# A minibinder across the F27 surface of a Sel1 repeat protein

## The site around F27

F27, a phenylalanine on a helix of the target, is the hub of this site: six residues of the starting binder, Y3, L6, M7, L10, F24 and P37, rest against it. The target is a Sel1 repeat family protein from Alphaproteobacteria, and Sel1 repeats are short helical units that stack side by side.

Target sequence: MKFFVIAAHIFFLTAQNAFSQSFDKGFTAYMLGNYFQAIIEWRHKASLGSATAMANLGNMYEVGAGVEQDKVLAHQWYNLAASNGDVVARKNKQNLEKNMTELQISNARILAKKCMVSGYLDCD

The binder is a minibinder of 63 residues.

Starting design: MDYSELMNALFANADDFEKRIELFEKFLAENGGEELPGESPDSRPPIDYDDPEDYRERLEELD

Computed backbone of the complex, before any changes:
């Protein structure tokens, strides 16, 4: 009950700006616990080049929210986000590497290049 | 705090909905109260696949 009131309050606050700027559907879905929808929304924005959406996908794979936890895919998305200018994603990538094998890191770099070369069509 | 930093904090507290709400409310207070999450201030424009130099440069930056 308390969570629905809080979630409705957040939705109301973000909806007040609907006329003047874009509404981030992935963020709202994540906050409400609809992780599968958050991934769908952020994959779409990542395909349009959004570095923050890429970083969020990296986080989703790192923690296993809405997808099976996968450090290799988390690294892929952080690497793509960093290459598109997301400084926080670069730091997240470096921290994640401390808990990855050299083979895992190498695989993640290959997947990131494949994803970028495909225009973000072949990414997971 | 920017959007990417907010998201890191929210993911660090994935199991604590009330903490995530507190973090988001703090973010809104620090950023004018009603701002929607946006792109990182360091975001680059999308890749121009018709520009060989932009494409090659982007590939070489993947680390």
């Amino acid at each position: 009950m308390k969570f629905f009131v809080i979630a409705a309050h957040i939705f109301f606050l973000t909806a007040q700006n609907a006329f003047s700027q874009s509404f981030d559907k992935g963020f709202t879905a994540y906050m409400l616990g609809n992780y599968f929808q958050a991934i769908i929304e952020w994959r779409h924005k990542a395909s349009l080049g959004s570095a923050t959406a890429m970083a969020n996908l990296g986080n989703m794979y790192e923690v296993g929210a809405g997808v099976e936890q996968d450090k290799v895919l988390a690294h892929q998305w952080y690497n793509l986000a960093a290459s598109n200018g997301d400084v926080v994603a670069r730091k997240n990538k470096q921290n994640l590497e401390k808990n990855m094998t050299e083979l895992q890191i190498s695989n993640a770099r290959i997947l990131a290049k494949k994803c970028m070369v495909s225009g973000y069509l072949d990414c997971d | 705090m920017d959007y990417s930093e907010l998201m890191n904090a929210l993911f660090a507290n994935a199991d604590d909905f009330e903490k995530r709400i507190e973090l988001f409310e703090k973010f809104l207070a620090e950023n004018g109260g009603e701002e929607l999450p946006g792109e990182s201030p360091d975001s680059r424009p999308p890749i121009d696949y018709d520009d060989p130099e932009d494409y090659r440069e982007r590939l070489e930056e993947l680390d």

Beyond F27, the binder's helix 1 places F11 among the target's Y30, W42, N56, N59, M60 and V63. At the far end, the binder's L59 and L62 cover a second greasy patch built around the target's M116, while D63 forms salt bridges with the target's K93 and R109. Polar target residues such as D24, N56 and N92 lie between and beside these patches.

Structures and rankings alike come from a prediction model; no assay has tested any of these designs. Each step applied its mutations to the working design, and they were kept only if the result ranked better.

## Helix 1 and the neighboring loops

Step 1 combined P37A, in helix 3, with I47V, in the loop that follows. P37 had rested on the target's F27, and I47 on the target's M116 and Y120. The pair is predicted to be helpful, and both mutations entered the working design. A37 now made a backbone hydrogen bond to the target's K45, while V47 only grazed M116 and Y120. Y55 moved from V117 to M116, and D63 lost its salt bridge with R109. With gains and losses this mixed, the contacts do not explain the improvement.

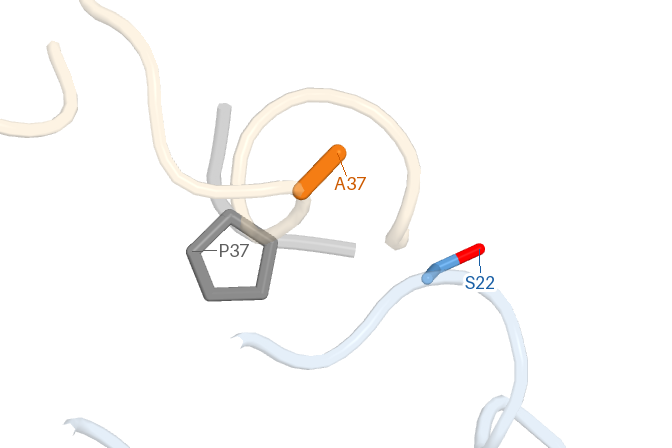
P37A beside target residue S22, with the old side chain gray, the new one orange and the target's residue blue. The close-ups each come from a single predicted structure, whose polar contacts are dashed; the text follows the consensus of the predictions, so the two can differ.

Step 2 made L10F in helix 1 and A14S just after it. L10 packed on the target's F27 and M31 and made a backbone hydrogen bond to Y30; A14 made one to the target's Y35. This variant ranked worse, so the working design stayed as it was. The model gave no reliable pose for it. Phenylalanine is bulkier than leucine and may have fitted poorly, though A14S could also have contributed.

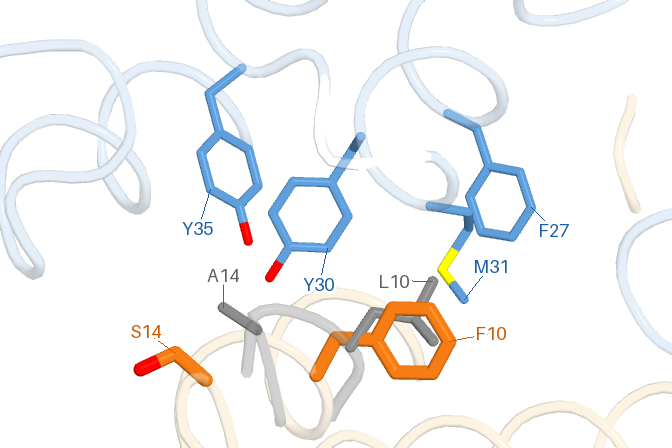
L10F and A14S, with target residues F27, Y30, M31 and Y35.

Step 3 paired F11L, in the middle of helix 1, with S43R in the loop. F11 lay against the target's Y30, W42, N56, N59 and M60, whereas S43 came only loosely near A51 and N84. Predicted binding was far weaker, and neither mutation was kept. Without a dependable pose, the new contacts are unknown. The loss of an aromatic ring from a pocket containing Y30 and W42 is a plausible cause, but the added arginine cannot be excluded.

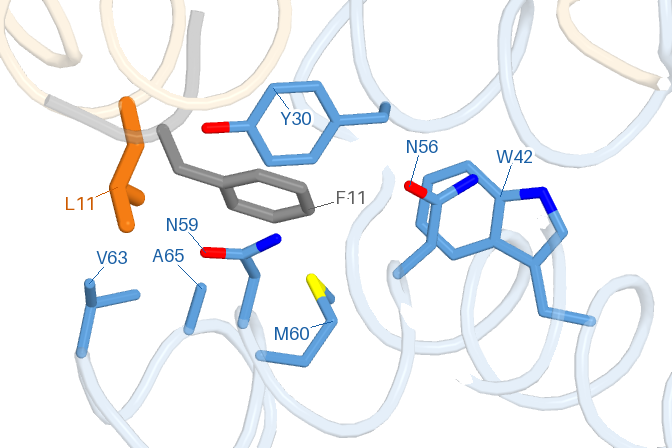
F11L, laid onto the earlier design's pose, with target residues Y30, W42, N56, N59, M60, V63 and A65.

## The C-terminal helix and the M116 patch

Step 4 introduced E25R in helix 2 and L59V in helix 4. E25 packed on the target's F11, and L59 on the target's K113 and M116. The double mutant ranked worse and was dropped. Its pose was too uncertain to read. Valine is shorter than leucine and may have covered the M116 patch less fully; the charge reversal at position 25 is an equally open explanation.

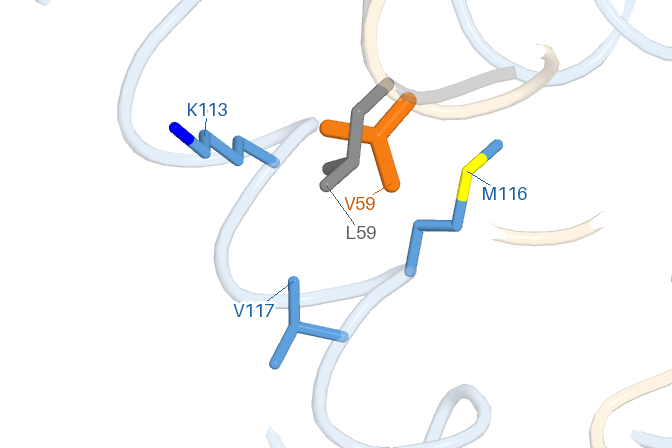
L59V, with target residues K113, M116 and V117.

Step 5 replaced three residues with phenylalanine: Y3F, Y55F and L62F. Y3 packed on the target's T52 and hydrogen-bonded to N56, Y55 packed on M116, and L62 sat among N79, L80, A112, K113 and M116 with a backbone hydrogen bond to N79. The combination is predicted to be very harmful, and the working design was unchanged. No trustworthy contacts emerged. Y3F removes the hydroxyl group, which may have cost the bond to N56, but the three effects cannot be separated.

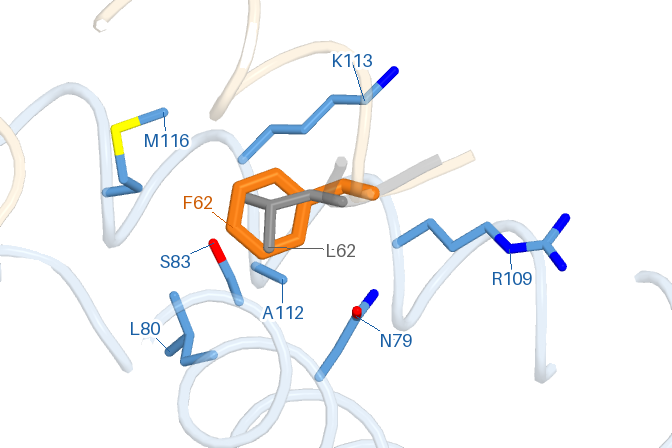
L62F, with target residues N79, L80, S83, R109, A112, K113 and M116.

## Polar and greasy contacts of helices 1 to 3

Step 6 tested Y3N in helix 1 with E18N in helix 2. Y3 still had its contacts with the target's T52 and N56, and E18 lay against the target's F4. The result ranked worse and was set aside. The predicted placement was again unreliable. Asparagine can hydrogen-bond but has no aromatic ring, so lost packing near T52 is a reasonable guess, with E18N as a possible contributor.

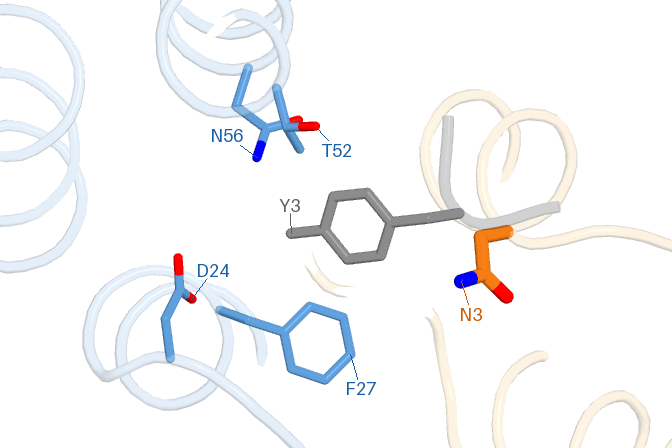
Y3N, with target residues D24, F27, T52 and N56.

Step 7 brought in L10K on helix 1 and L36M on helix 3. L10 touched the target's F27 and M31 and bonded through its backbone to Y30. L36 packed on the target's F23 and F27, and its backbone paired with that of D24. Predicted binding became far weaker, so both were discarded. The model could not place the variant with confidence. A charged lysine suits the greasy surface of F27 and M31 poorly, which may explain much of the drop, although L36M was never tried alone.

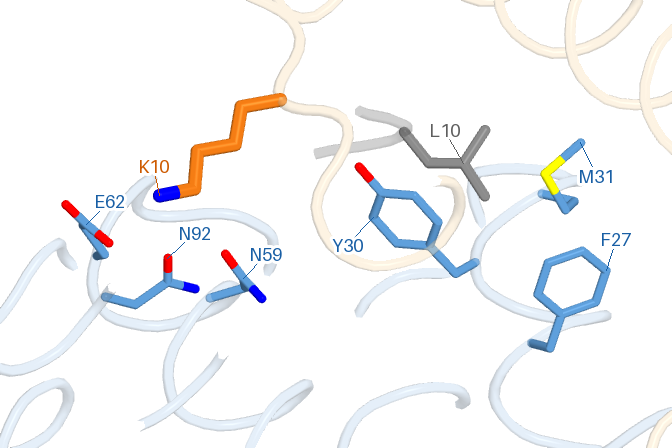
L10K, laid onto the earlier design's pose, with target residues F27, Y30, M31, N59, E62 and N92.

Step 8 changed N8D in helix 1 and F17L in helix 2. N8 hydrogen-bonded to the target's N59 and N92, and F17 packed on the target's A8. The pair ranked far worse and went no further. Its contacts remain unresolved. Aspartate puts a negative charge where a neutral side chain had met two asparagines, and this may have disturbed the bonding; F17L may also have mattered.

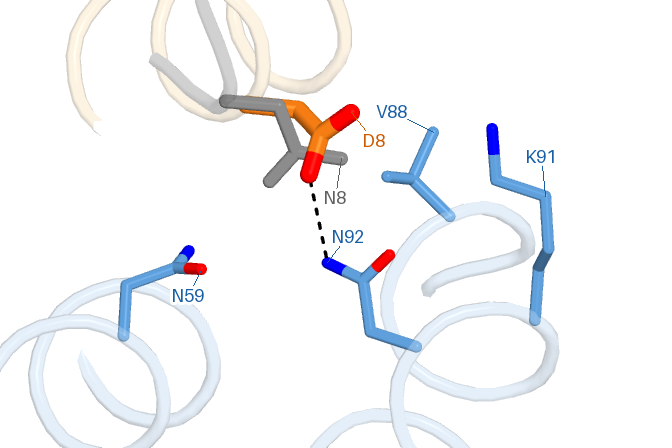
N8D, with target residues N59, V88, K91 and N92.

Step 9 joined E39R, in the loop after helix 3, to L62S near the C-terminus. E39 packed on and hydrogen-bonded to the target's S50, while L62 filled the space between N79, L80, A112, K113 and M116. The outcome is predicted to be harmful, and the working design held. No firm pose was available. Serine is small and polar, so it probably left the greasy patch poorly covered, but E39R shares the uncertainty.

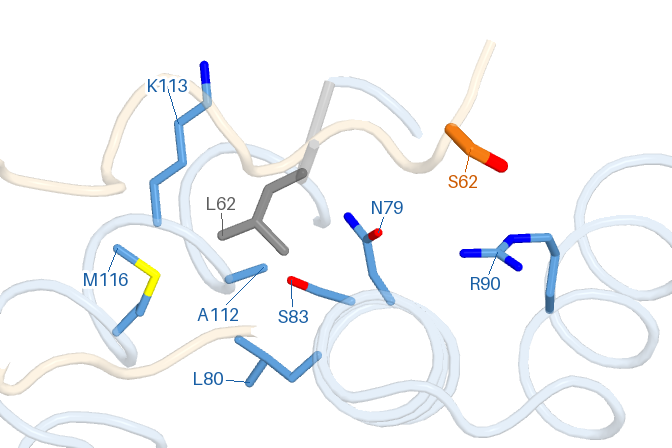
L62S, laid onto the earlier design's pose, with target residues N79, L80, S83, R90, A112, K113 and M116.

## Helix 2 and the turn into helix 3

Step 10 made A12K in helix 1 and F24L in helix 2. A12 had no lasting contact with the target; F24 packed on the target's F12, F23, F27 and M31. This version ranked better and became the working design. L24 kept only F27, and K12 came loosely near N92. Elsewhere, Y3 gained a hydrogen bond to D24, M7 reached Y30 and F17 reached K2, while L10 lost its contacts with F27 and Y30. The contacts do not clearly account for the gain, though they suggest that a large ring at position 24 is not essential.

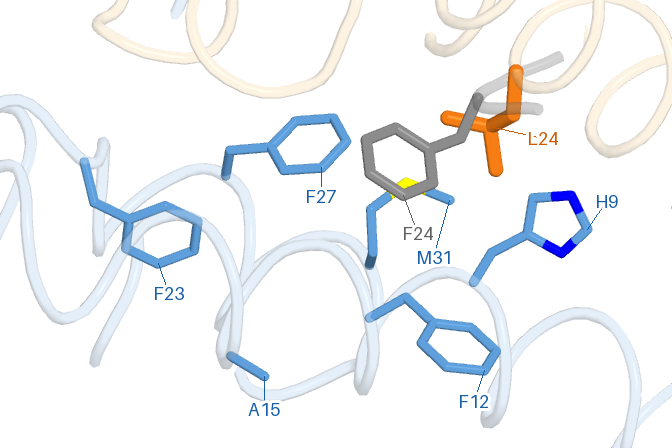
F24L, with target residues H9, F12, A15, F23, F27 and M31.

Step 11 combined F17P and R20Q, both in helix 2, with G33I at the start of helix 3. F17 packed on the target's K2 and I6, R20 hydrogen-bonded to Y30, and G33 made a backbone hydrogen bond to the target's N17. Predicted binding was stronger, and all three were carried forward. P17 touched K2, F3 and I6, Q20 made only passing contact with I6, Y30 and M31, and I33 packed on F23. L10 also regained F27, while E39 lost its bond to S50. The new greasy contact from I33 may have helped, but no variant isolates it.

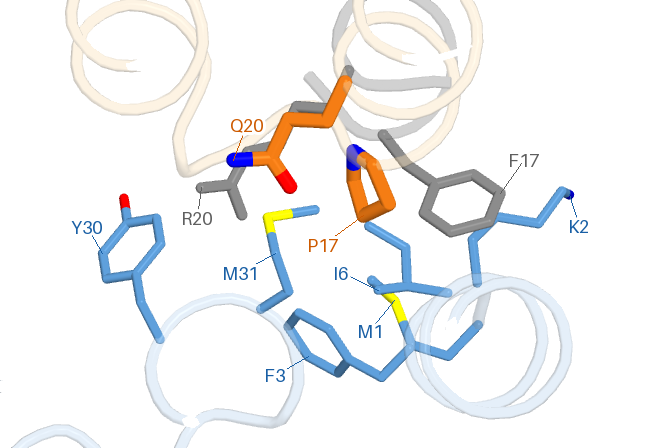
F17P and R20Q, with target residues M1, K2, F3, I6, Y30 and M31.

Step 12 returned to helix 1 with L10V and F11S. L10 packed on the target's F27, and F11 on Y30, W42, N56, N59 and M60. The double mutant ranked far worse and was rejected. Its pose could not be trusted. Serine offers neither the size nor the ring of phenylalanine, so an underfilled pocket is the likelier cause, with L10V perhaps adding to it.

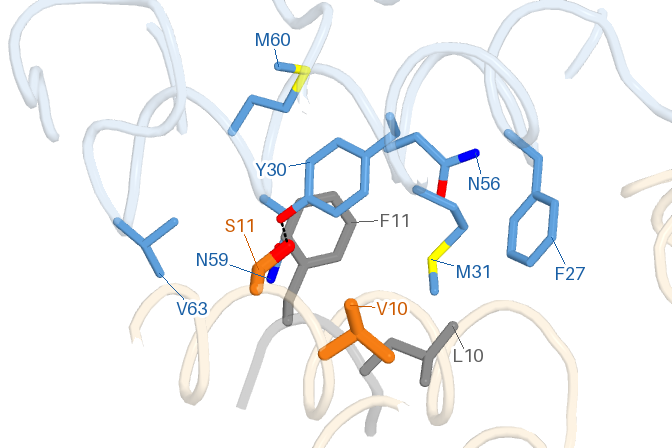
F11S and L10V, with target residues F27, Y30, M31, N56, N59, M60 and V63.

Step 13 introduced I21R in helix 2 and Y55L in helix 4. I21 packed on the target's V5, I6 and H9, and Y55 on V117. Together they are predicted to be helpful, and both stayed. R21 kept only I6, L55 moved onto M116, and E39 formed a salt bridge with the target's K45, though L10 lost F27 again. Leucine's greasy side chain suits M116, which may be part of the reason.

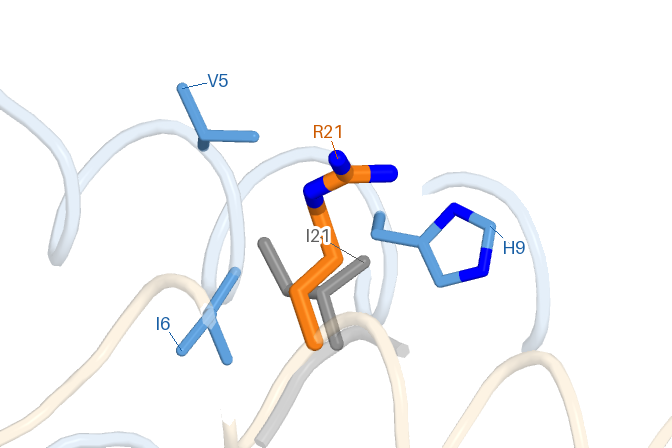
I21R, with target residues V5, I6 and H9.

## The connecting loop and the C-terminal end

Step 14 made three small changes: E35G in helix 3, D42N in the loop and E61D in helix 4. Neither E35 nor D42 held a steady target contact, and E61 only skimmed the target's S83. The trio ranked better and was adopted. G35 still touched nothing, N42 came loosely near N84, and D61 behaved like E61. Around them, P17 packed on I6, P46 on L48 and D63 on K93, while the salt bridge from E39 to K45 disappeared. The mutated residues themselves gained almost nothing, so the cause is unclear.

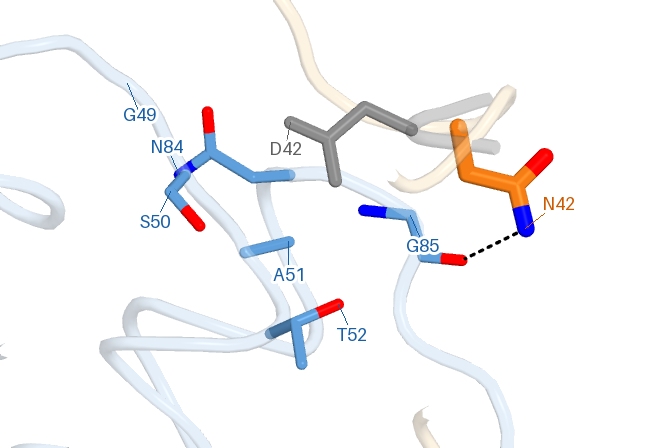
D42N, with target residues G49, S50, A51, T52, N84 and G85.

Step 15 set L36I in helix 3 beside L62Q. L36 packed on the target's F23 and F27 and paired backbone to backbone with D24; L62 packed on N79, L80, A112, K113 and M116. Predicted binding was far weaker, and the working design remained in place. I36 reproduced every contact of L36, but Q62 held none, and the whole pose shifted. Contacts from P17 to I6, R44 to N84 and P46 to L48 were lost. Polar glutamine is a poor match for the greasy patch, which makes L62Q the more likely culprit.

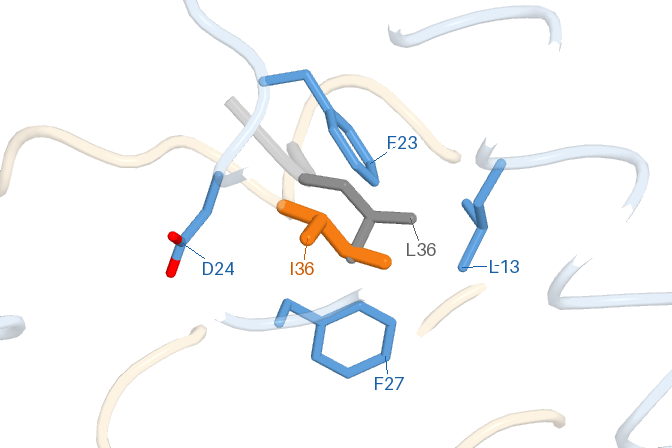
L36I, with target residues L13, F23, D24 and F27.

Step 16 exchanged Y49F in the loop and D61E in helix 4. The side chain of Y49 hydrogen-bonded to the backbone of the target's M116 and packed on G119; D61 merely skimmed S83. The variant ranked worse and was not kept. F49 packed on G119 and Y120, and E61 stayed near S83. R44 and R58 gained hydrogen bonds with N84, but P17, P46 and D63 lost packing. Phenylalanine lacks the hydroxyl needed for the bond to M116, a likely part of the loss.

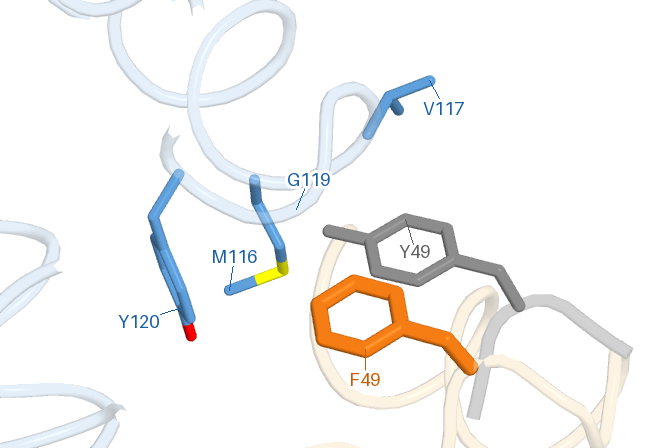
Y49F, with target residues M116, V117, G119 and Y120.

Step 17 altered Y49M, R58I and L59Y. Y49 had the same contacts with M116 and G119, R58 packed on M116, and L59 on K113, M116 and V117. The set is predicted to be very harmful and was abandoned. M49 packed on M116 and V117 without the hydrogen bond, I58 stayed on M116, and Y59 kept K113 and V117 but lost M116. D63 also lost its backbone bond to N79 and its packing on K93. The missing hydroxyl at position 49 may again have counted, but three changes came at once.

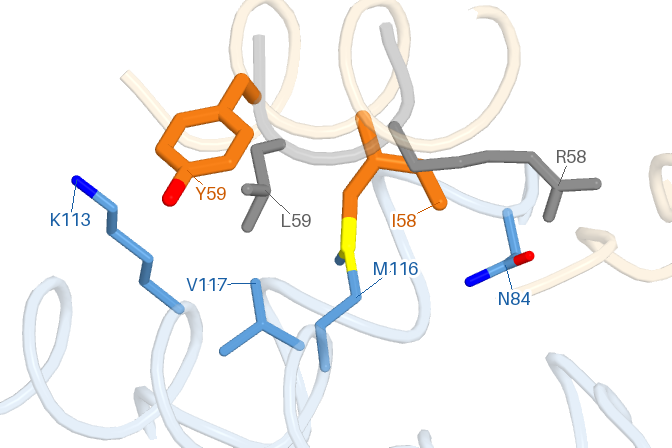
L59Y and R58I, with target residues N84, K113, M116 and V117.

## Helices 1 to 3 and the edge of the site

Step 18 placed F11L alongside E18I and R21L in helix 2. F11 packed on the target's Y30, W42, N56, N59 and M60; E18 came near K2, and R21 near V5 and I6, both loosely. The result ranked far worse and was dropped. L11 kept all its partners except W42, I18 touched nothing, and L21 packed on I6 and H9. K12 gained a hydrogen bond to N59. Leucine has no ring to offer the tryptophan, which fits the loss, though the helix 2 changes may share in it.

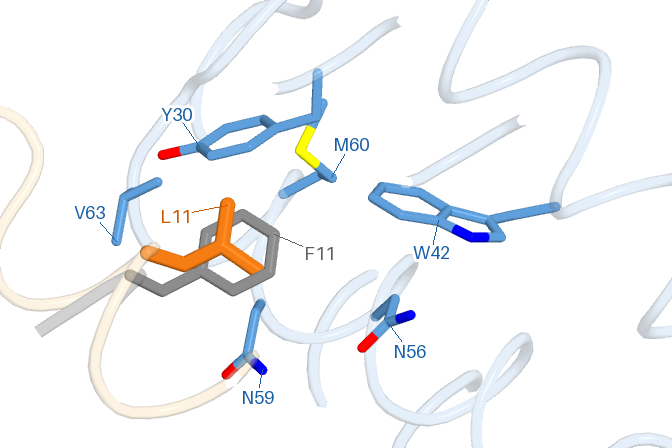
F11L, with target residues Y30, W42, N56, N59, M60 and V63.

Step 19 tried Q20N in helix 2, A37L in helix 3 and L59V in helix 4. Q20 grazed the target's I6, A37 lay loosely near S22, F23, D24 and K45, and L59 packed on K113, M116 and V117. This combination ranked worse, leaving the working design intact. L37 packed on S22 and F23, but N20 touched nothing and V59 kept only K113. R44 and R58 gained bonds with N84, while Y3 lost D24 and I33 lost F23. The shorter valine probably gave up useful cover at M116, though its share cannot be isolated.

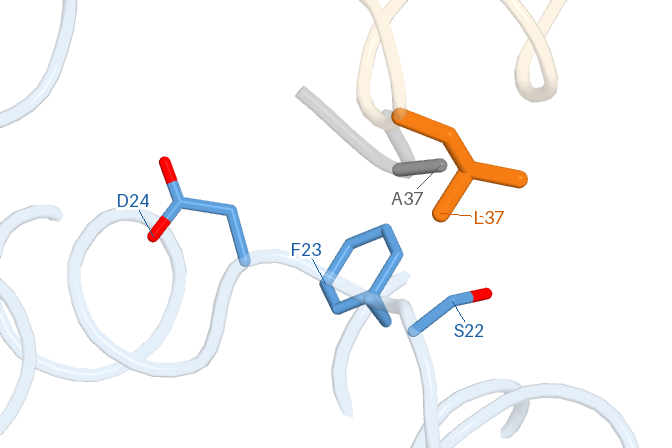
A37L, with target residues S22, F23 and D24.

## The final design

The design adopted at step 14 remained the best, and it ranks far better than the starting design.

Final design: MDYSELMNALFKNADDPEKQRELLEKFLAENGIEGLAGESPNSRPPVDYDDPEDLRERLEDLD

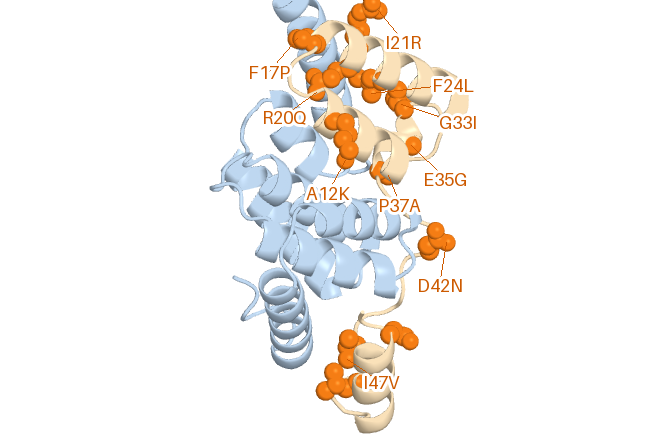
The whole final complex, with the target pale blue, the binder pale orange and the side chains that differ from the start shown as orange spheres.

## What this target wants from a binder

The predictions favor a binder that covers two greasy patches and joins them with a few well-placed polar contacts. In the pocket lined by the target's Y30, W42 and M60, they favor phenylalanine at binder position 11: leucine and serine there appeared only in variants that ranked far worse. At the M116 patch, they favor leucine at position 62, since phenylalanine, serine and glutamine all came with losses, and glutamine visibly lost the patch. Leucine at 59 looks similarly useful, as valine and tyrosine both lost contact with M116 wherever a pose could be read. These variants all carried other mutations, so the lessons are strong hints rather than proof.

Tyrosine suits position 3, where it meets the target's D24, F27 and T52, and position 49, where its side chain bonds to the backbone of M116. Replacements at both sites ranked worse, always in company. Asparagine at position 8, near N92, and leucine at positions 10 and 36, near F27 and F23, are also best left alone on present evidence, although isoleucine at 36 kept its contacts. D63, facing the target's K93 and R109, makes sense as an acidic residue but was never varied.

Other positions were more tolerant. Leucine at 24 and 55, proline at 17, arginine at 21 and alanine at 37 all arrived in combinations that ranked better, so large side chains are not required there. What the predictions disfavor is putting polar or charged groups into the greasy patches, trimming the side chains that fill them, and removing the tyrosine hydroxyl groups that hydrogen-bond to the target.